Scientist: The target is a DUF1145 domain-containing protein: MKALVGVGKCLVGLFWFGEVLNLFQVWPASVTTLYHFLSVVILGIHAFEAALASRLWGAQWVEPKYEKMQILVFGVFHLLALRDRQRQAVER

The starting antibody Fv, numbered sequentially along each chain, is: VH: EVQLVQSGGGLVQPGRSLRLSCTASGFDTSKSVASWVRQAPGKGLEWVGFILRKEDGYTTEYAASVKGRFTISRDDSKSIAYLQMNSLKTEDTAVYYCTRLYNFVFYWGQGTLVTVSS VL: DVVMTQSPLSLPVTPGEPASISCRSSQSLVEYLGIVYLDWYLQKPGQSPQLLIYLVSDRFSGVPDRFSGSGSGTDFTLKISRVEAEDVGVYYCMQRSPDLRLTFGPGTKVDIK

The two are predicted to dock like this:
């Protein structure tokens, strides 16, 4: 699970790096448009996930703003990490 | 070490008021939900209510049996949660426990006895 | 509102023998991404409740491995593989909803026969 989450977060990070490059017009025009469209769709999905998770779990988070930002960037891969962290919360 | 230390209990007559205090330490108390749970003598546990954190607007919720009579508040600068109990009834006689929900875990205080009797 | 029930309400045991306590909720406790907020507490005589098991099956720090939890949906079980004298007390299941309202079962009094 940790490896899957780590790989997933890495791939999503690479996706966002490519979108940053897209803002500097590194890609051809047809690719630029598709990339922006995909980025908007993915951000919308992540925003919904962040809102839902915040509603359901947020009162239990130590740093709610940090967790919401991580979900906005990494989506389900951060949600899986949060779920697993709840199971380990009492270990000291 | 997480500690919740309670104070303020005692014997009161019906219709009177009493305020319970709960001081928390050992964690960032401003980031926790504060709740109260009570246990009548020889009976089970009953949730009383909670107060959320500042970033949640300090929203409160209460059990139907106490709504309108009890008020939960907190002072984050002192790491204290309060339970103000007004218009007390004999049915409110119980040991009152404070709890804090922090990082997915509930921590419990030692309990404070409140006796409401003529 | 979630109603929690427990069976049995009184459980006399012989030391060294297993014990099993059942908890049932009036609605499924499974929530987002499969988390189940069902905890077990032990209240020893004269003490505050102490956490034994959280999230159905995870033992709290310092809880002996003779305690185990299981279940799904609406039906949950706490098992003690070999009851010891120090295990006497009242066992409560507790659920927490996403809105943080807590509901407790009526309790199971475990005592030495």

All structures and binding effects here are computed rather than observed.

What would you expect from H:Phe104→Trp/H:Tyr107→Gln?

Colleague: Expect weaker binding, probably. In CDR-H3, the larger ring keeps the target's Gln60, Trp61 and Gln86 and adds Leu82 (target residues carry no prefix). H:107 has no steady contact either way. However, the hydrogen bonds from H:Asn103 to Gln60 and H:Arg53 to Ala59 disappear, suggesting a disturbed fit.

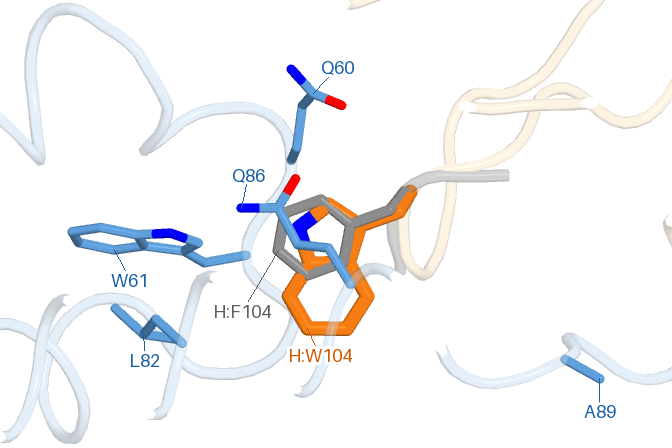
H:Phe104→Trp, old side chain gray and new orange, with target Gln60, Trp61, Leu82 and Gln86 in blue. Dashes in these pictures mark polar contacts in a single prediction; the discussion ignores those that don't recur across predictions.

Scientist: Does H:Glu55→Ile/L:Tyr37→Leu damage the interface?

Colleague: No, predicted binding benefits, and this becomes the parent. In CDR-H2, isoleucine keeps Pro64 and adds Lys65. In CDR-L1, leucine gives up tyrosine's hydrogen bonds to Gln60 and Gln86, while H:Phe104 gains a backbone bond to Gln60. Better heavy-chain contact may outweigh the losses, though neither substitution is isolated.

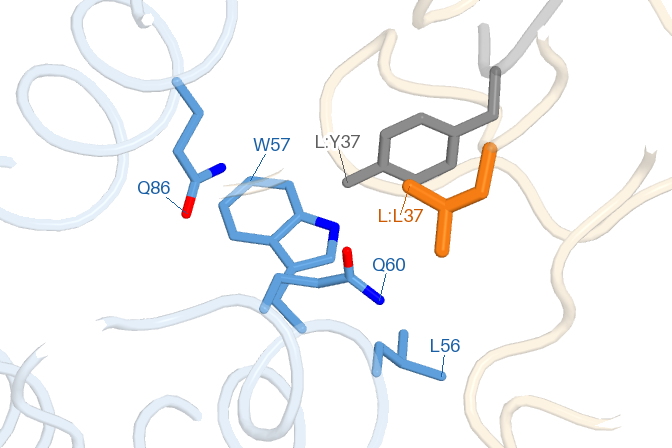
L:Tyr37→Leu with target Leu56, Gln60 and Gln86.

Scientist: What happens with L:Tyr32→Phe/L:Arg59→Gly?

Colleague: Predicted binding stays put, so the parent stands. Either CDR-L1 ring lies against the hydrophobic helical residues Leu52, Ala53, Leu56 and Trp57, and phenylalanine adds Leu79. L:59, in CDR-L2, makes no lasting contact.

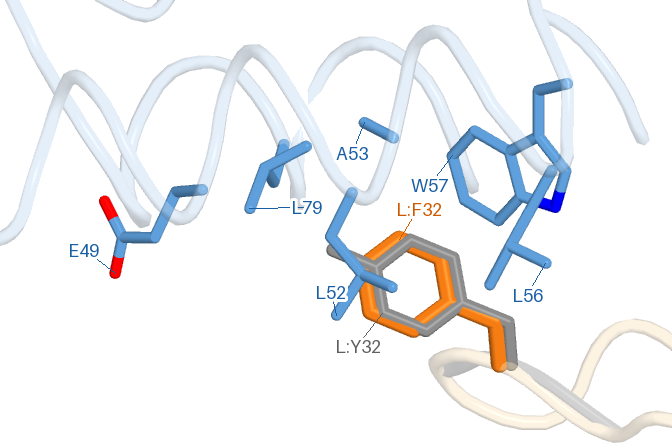
L:Tyr32→Phe with target Leu52, Leu56 and Trp57.

Scientist: Does L:Tyr32→Phe/L:Phe60→Trp bind more tightly than the parent?

Colleague: No, about as tightly in the model. L:Phe32 again reaches Leu79, and the larger CDR-L2 ring simply keeps the contact with Val90.

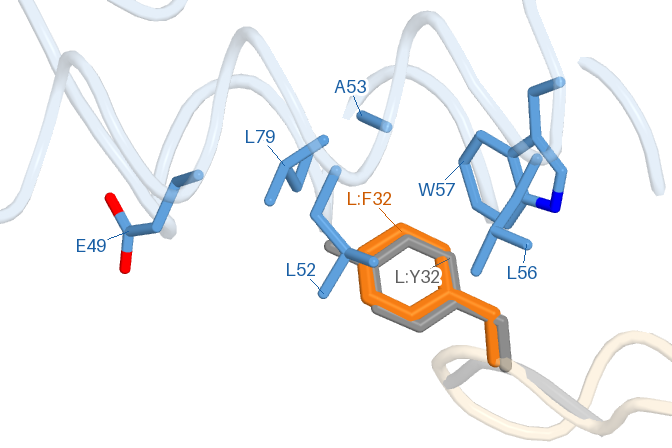
L:Tyr32→Phe beside target Ala53, Trp57 and Leu79.

Scientist: Is L:Leu29→Ile/L:Tyr32→Phe a gain-of-affinity variant?

Colleague: No, predicted affinity is essentially unchanged. Neither side chain at L:29 in CDR-L1 engages the target steadily, and the added Leu79 contact brings no evident advantage.

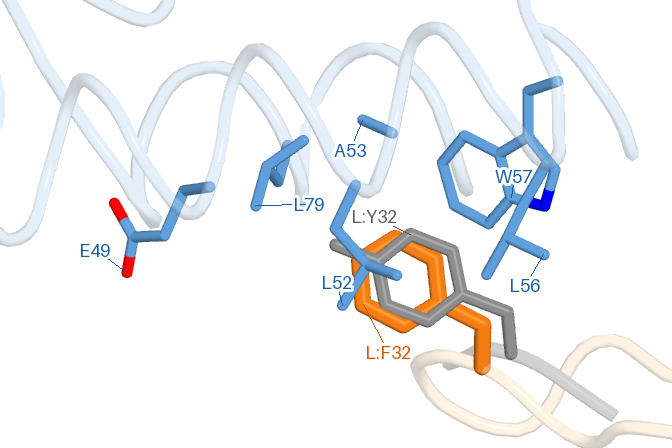
L:Tyr32→Phe near target Leu52, Leu56 and Leu79.

Scientist: What's the binding outcome of H:Tyr102→Trp/L:Tyr54→Leu?

Colleague: No meaningful shift is predicted. Either CDR-H3 ring rests on Val62. At framework position L:54, leucine keeps Val90 but loses tyrosine's hydrogen bonds to the Arg87 and Ala89 backbone, which therefore seem dispensable.

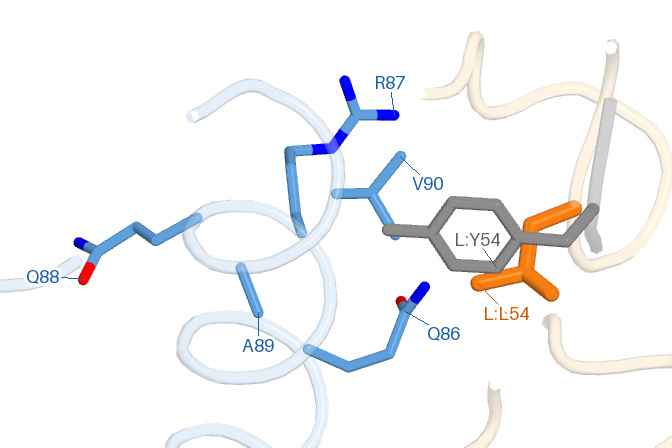
L:Tyr54→Leu with target Arg87, Ala89 and Val90.

Scientist: What would you expect from H:Ile55→Val/H:Leu101→Arg?

Colleague: Expect much weaker binding. In the parent, H:Ile55 meets Pro64 and Lys65, and H:Leu101 in CDR-H3 meets Gln60. A long, charged arginine may fit poorly there, but the variant cannot be placed reliably on the target, so the cause is uncertain.

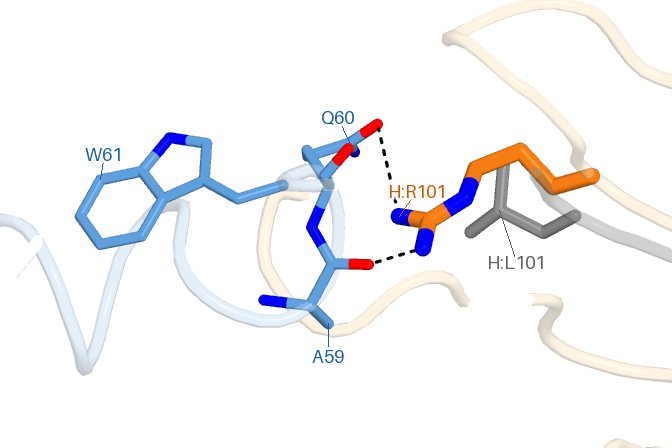
H:Leu101→Arg with target Ala59, Gln60 and Trp61.

Scientist: Does L:Val30→Tyr/L:Tyr32→Phe harm the interface?

Colleague: No, binding is expected to hold. Tyrosine at L:30 in CDR-L1 touches Leu56 as valine does, finding no new partner for its bulk, and L:Phe32 adds Leu79 as before.

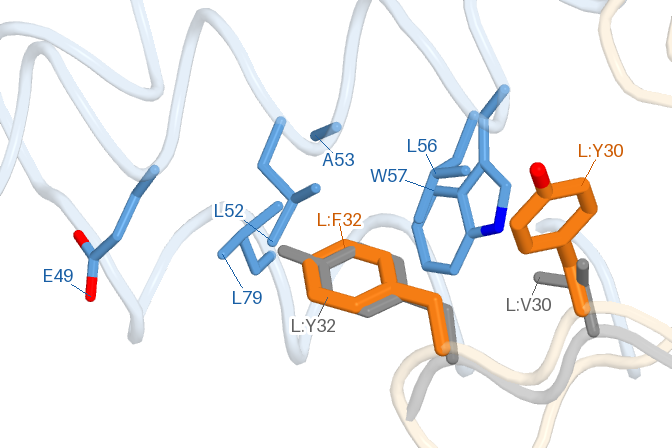
L:Val30→Tyr/L:Tyr32→Phe with target Leu56, Trp57 and Leu79.

Scientist: What happens if I introduce L:Ile35→Val/L:Pro98→Tyr?

Colleague: Modelled binding stays level. The shorter valine in CDR-L1 keeps Trp57 and Arg83 but loses Arg87, while tyrosine in CDR-L3 keeps Leu56 and adds Arg55. The two may offset each other.

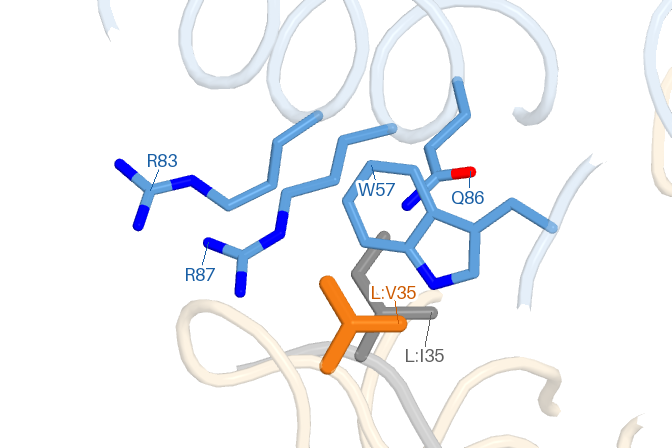
L:Ile35→Val with target Trp57, Arg83 and Arg87.

Scientist: Does L:Gly34→Asp/L:Leu37→Met bind more tightly than the parent?

Colleague: No, the prediction is about the same. Aspartate in CDR-L1 keeps glycine's backbone bond to Arg87 and adds a salt bridge to Arg83. Methionine settles against Trp57 and Gln60, where leucine only grazes the target. Yet H:Phe104 loses its backbone bond to Gln60, and pairing charges costs hydration, which may cancel the gains.

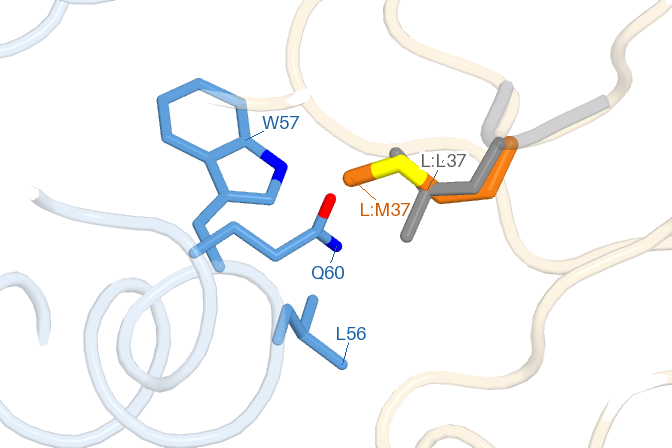
L:Leu37→Met with target Leu56, Trp57 and Gln60.

Scientist: Does L:Tyr32→Phe/L:Leu100→Pro gain affinity?

Colleague: Yes, predicted affinity improves, and both substitutions join the parent. L:Phe32 adds Leu79, and proline in CDR-L3 touches Ala59 as leucine does. Elsewhere, H:Leu101 reaches Ala59, L:Leu55 reaches Gln86, and L:Ser61 forms a backbone bond with Val90, though some other contacts go. Proline may steady the loop. Since earlier L:Phe32 variants are neutral, I suspect the proline or the pairing.

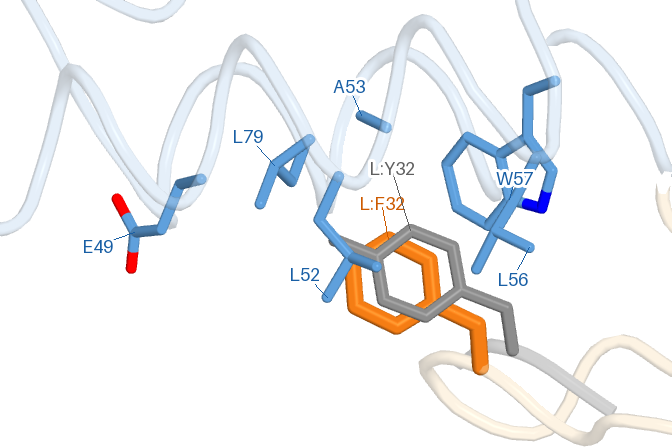
L:Tyr32→Phe among target Leu52, Ala53, Leu56 and Leu79.

Scientist: What's the outcome of H:Arg53→Val/L:Tyr54→Trp?

Colleague: A reduction in predicted binding. H:Arg53 in CDR-H2 lies against Ala59 and hydrogen-bonds to the backbone of Gly58 and Trp61, where a helix ends. Free carbonyls at a helix end suit arginine, whereas the short, nonpolar valine loses steady contact. Tryptophan keeps Val90 but drops tyrosine's bond to the Gln86 backbone, so both substitutions could contribute.

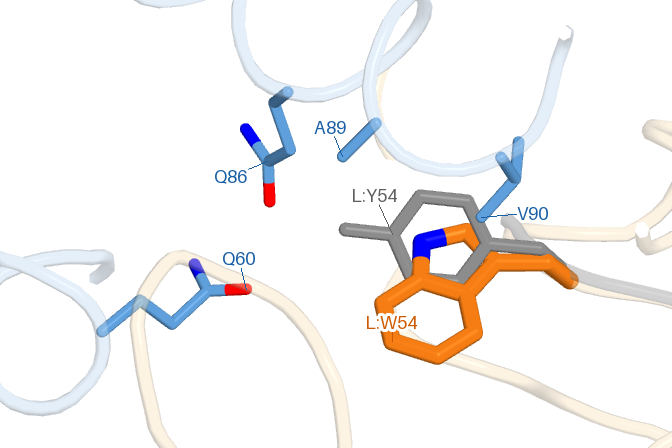
L:Tyr54→Trp with target Gln86, Ala89 and Val90.

Scientist: What would you expect from H:Phe104→Asn/L:Gly34→Arg?

Colleague: Expect roughly unchanged binding. Asparagine loses the ring's packing against Gln60, Trp61 and Arg85, but keeps Gln86, Ala89 and the backbone bond to Gln60. L:Arg34 preserves the bond to Arg87, which needs only its main chain. A large ring at H:104 appears optional.

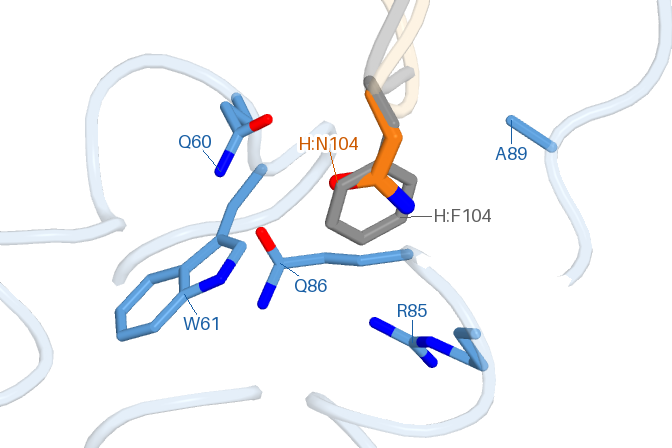
H:Phe104→Asn with target Gln60, Trp61, Arg85 and Gln86.

Scientist: Can you tell me whether H:Arg53→Met/L:Tyr54→Leu damages the interface?

Colleague: Yes, predicted binding suffers greatly. Methionine is long but lacks arginine's hydrogen-bond donors, and only brushes Ala59 and Trp61. L:Leu54 keeps Val90 without bonding to Gln86, and H:Phe104 loses its backbone bond to Gln60. Because an earlier variant tolerates L:Leu54, losing arginine is the likelier cause.

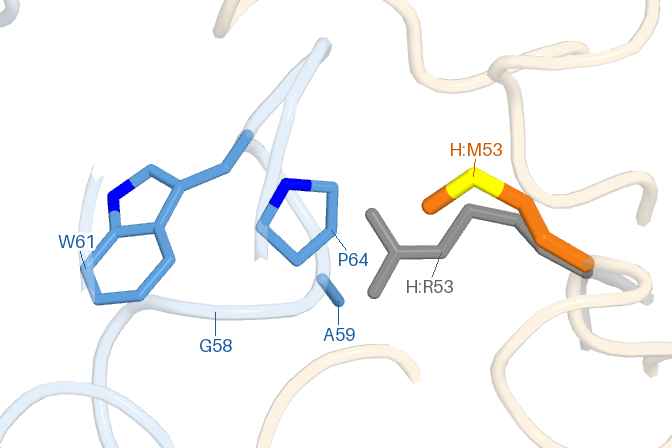
H:Arg53→Met with target Gly58, Ala59 and Trp61.

Scientist: What happens with H:Tyr102→Phe/L:Tyr54→Met?

Colleague: Computed binding stays put. Phenylalanine retains Val62, and methionine retains Val90. The bonds from L:54 to Gln86 and H:104 to Gln60 vanish here too, which strengthens the case that H:Arg53 accounts for the previous drop.

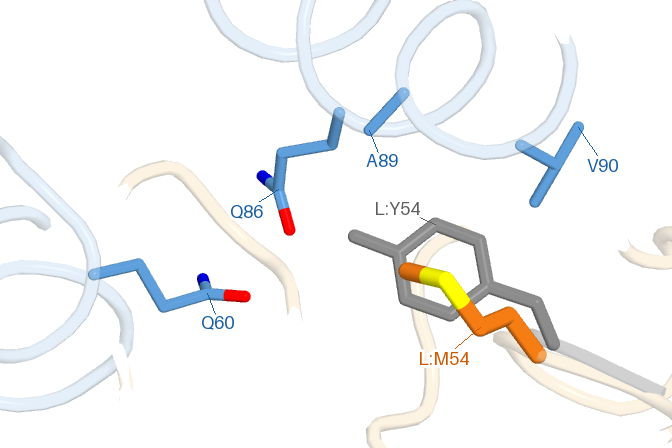
L:Tyr54→Met with target Gln86, Ala89 and Val90.

Scientist: Does L:Phe60→Tyr/L:Ser61→Ala bind more tightly than the parent?

Colleague: No, about as tightly by prediction. In CDR-L2, either ring meets Val90, and alanine keeps serine's backbone bond with Val90 and its contact with Arg92. Neither hydroxyl seems important.

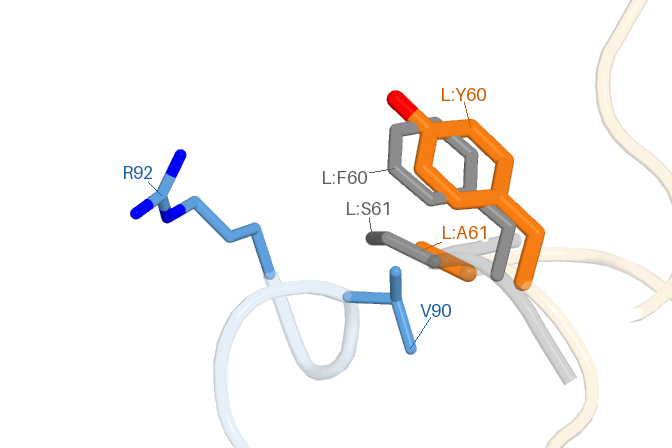
L:Phe60→Tyr/L:Ser61→Ala with target Val90 and Arg92.

Scientist: Is H:Leu101→Val/L:Ser61→Lys a gain-of-affinity variant?

Colleague: No, computed affinity is about the same. Valine keeps Gln60 but loses Ala59. Lysine retains serine's contacts and adds a hydrogen bond to the Arg92 backbone, perhaps worth little at a chain end.

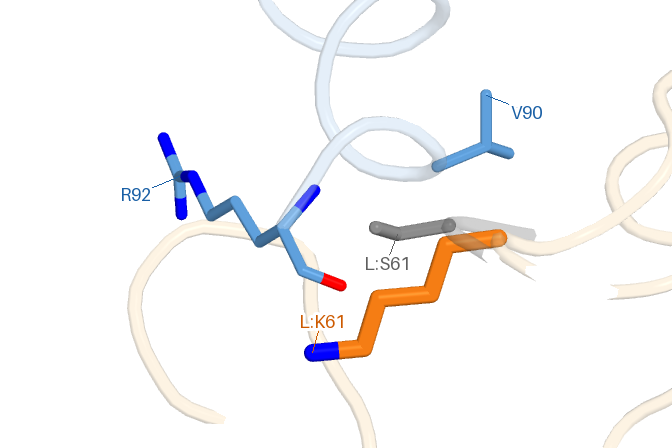
L:Ser61→Lys with target Val90 and Arg92.

Scientist: What's the binding outcome of H:Phe104→His/L:Phe60→Trp?

Colleague: A predicted improvement, and this becomes the parent. Histidine packs less widely than phenylalanine, but keeps the backbone bond to Gln60 and adds hydrogen bonds to Gln60 and Arg85. A compact polar ring plausibly suits those neighbors. Tryptophan covers Ala89 as well as Val90, while the bonds from L:Ser61 to Val90 and L:Arg96 to Gln60 go. An earlier L:Trp60 variant is neutral, hinting at histidine or the combination.

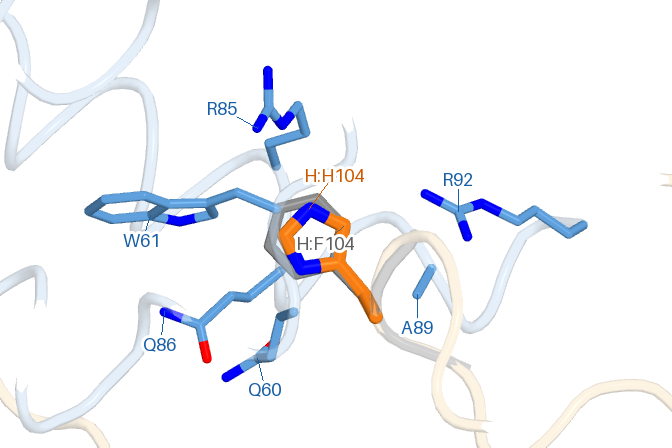
H:Phe104→His with target Gln60, Arg85 and Gln86.

Scientist: Which design is best overall?

Colleague: This one, predicted to bind far better than the start. It carries H:Glu55→Ile/H:Phe104→His and L:Tyr32→Phe/L:Tyr37→Leu/L:Phe60→Trp/L:Leu100→Pro: VH: EVQLVQSGGGLVQPGRSLRLSCTASGFDTSKSVASWVRQAPGKGLEWVGFILRKIDGYTTEYAASVKGRFTISRDDSKSIAYLQMNSLKTEDTAVYYCTRLYNHVFYWGQGTLVTVSS VL: DVVMTQSPLSLPVTPGEPASISCRSSQSLVEFLGIVLLDWYLQKPGQSPQLLIYLVSDRWSGVPDRFSGSGSGTDFTLKISRVEAEDVGVYYCMQRSPDPRLTFGPGTKVDIK

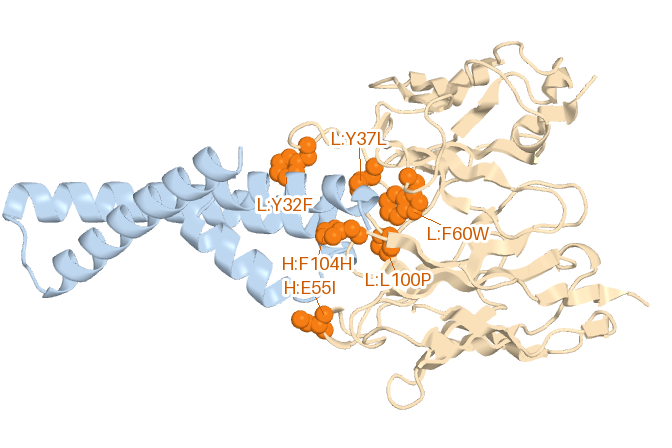
The final complex, target pale blue and binder pale orange, with side chains that differ from the start as orange spheres.

Scientist: What does this target want from a binder?

Colleague: The predictions favor hydrogen bonding around the helix end from Gly58 to Trp61: arginine at H:53 for the target's backbone, and histidine at H:104 for Gln60 and nearby Arg85.

Around that polar center, they favor nonpolar packing. That means an aromatic ring at L:32 on the Leu56 and Trp57 patch, another at H:102 on Val62, and hydrophobic side chains at L:54 and L:60 on Val90, all with some latitude. Isoleucine at H:55 is favored together with leucine at L:37, as is proline at L:100 with L:Phe32, and H:His104 with L:Trp60.

They argue against replacing H:Arg53 with a nonpolar residue, and against arginine at H:101 or tryptophan at H:104, though each warning rests on paired substitutions. An extra salt bridge or peripheral contact does not reliably improve predicted binding.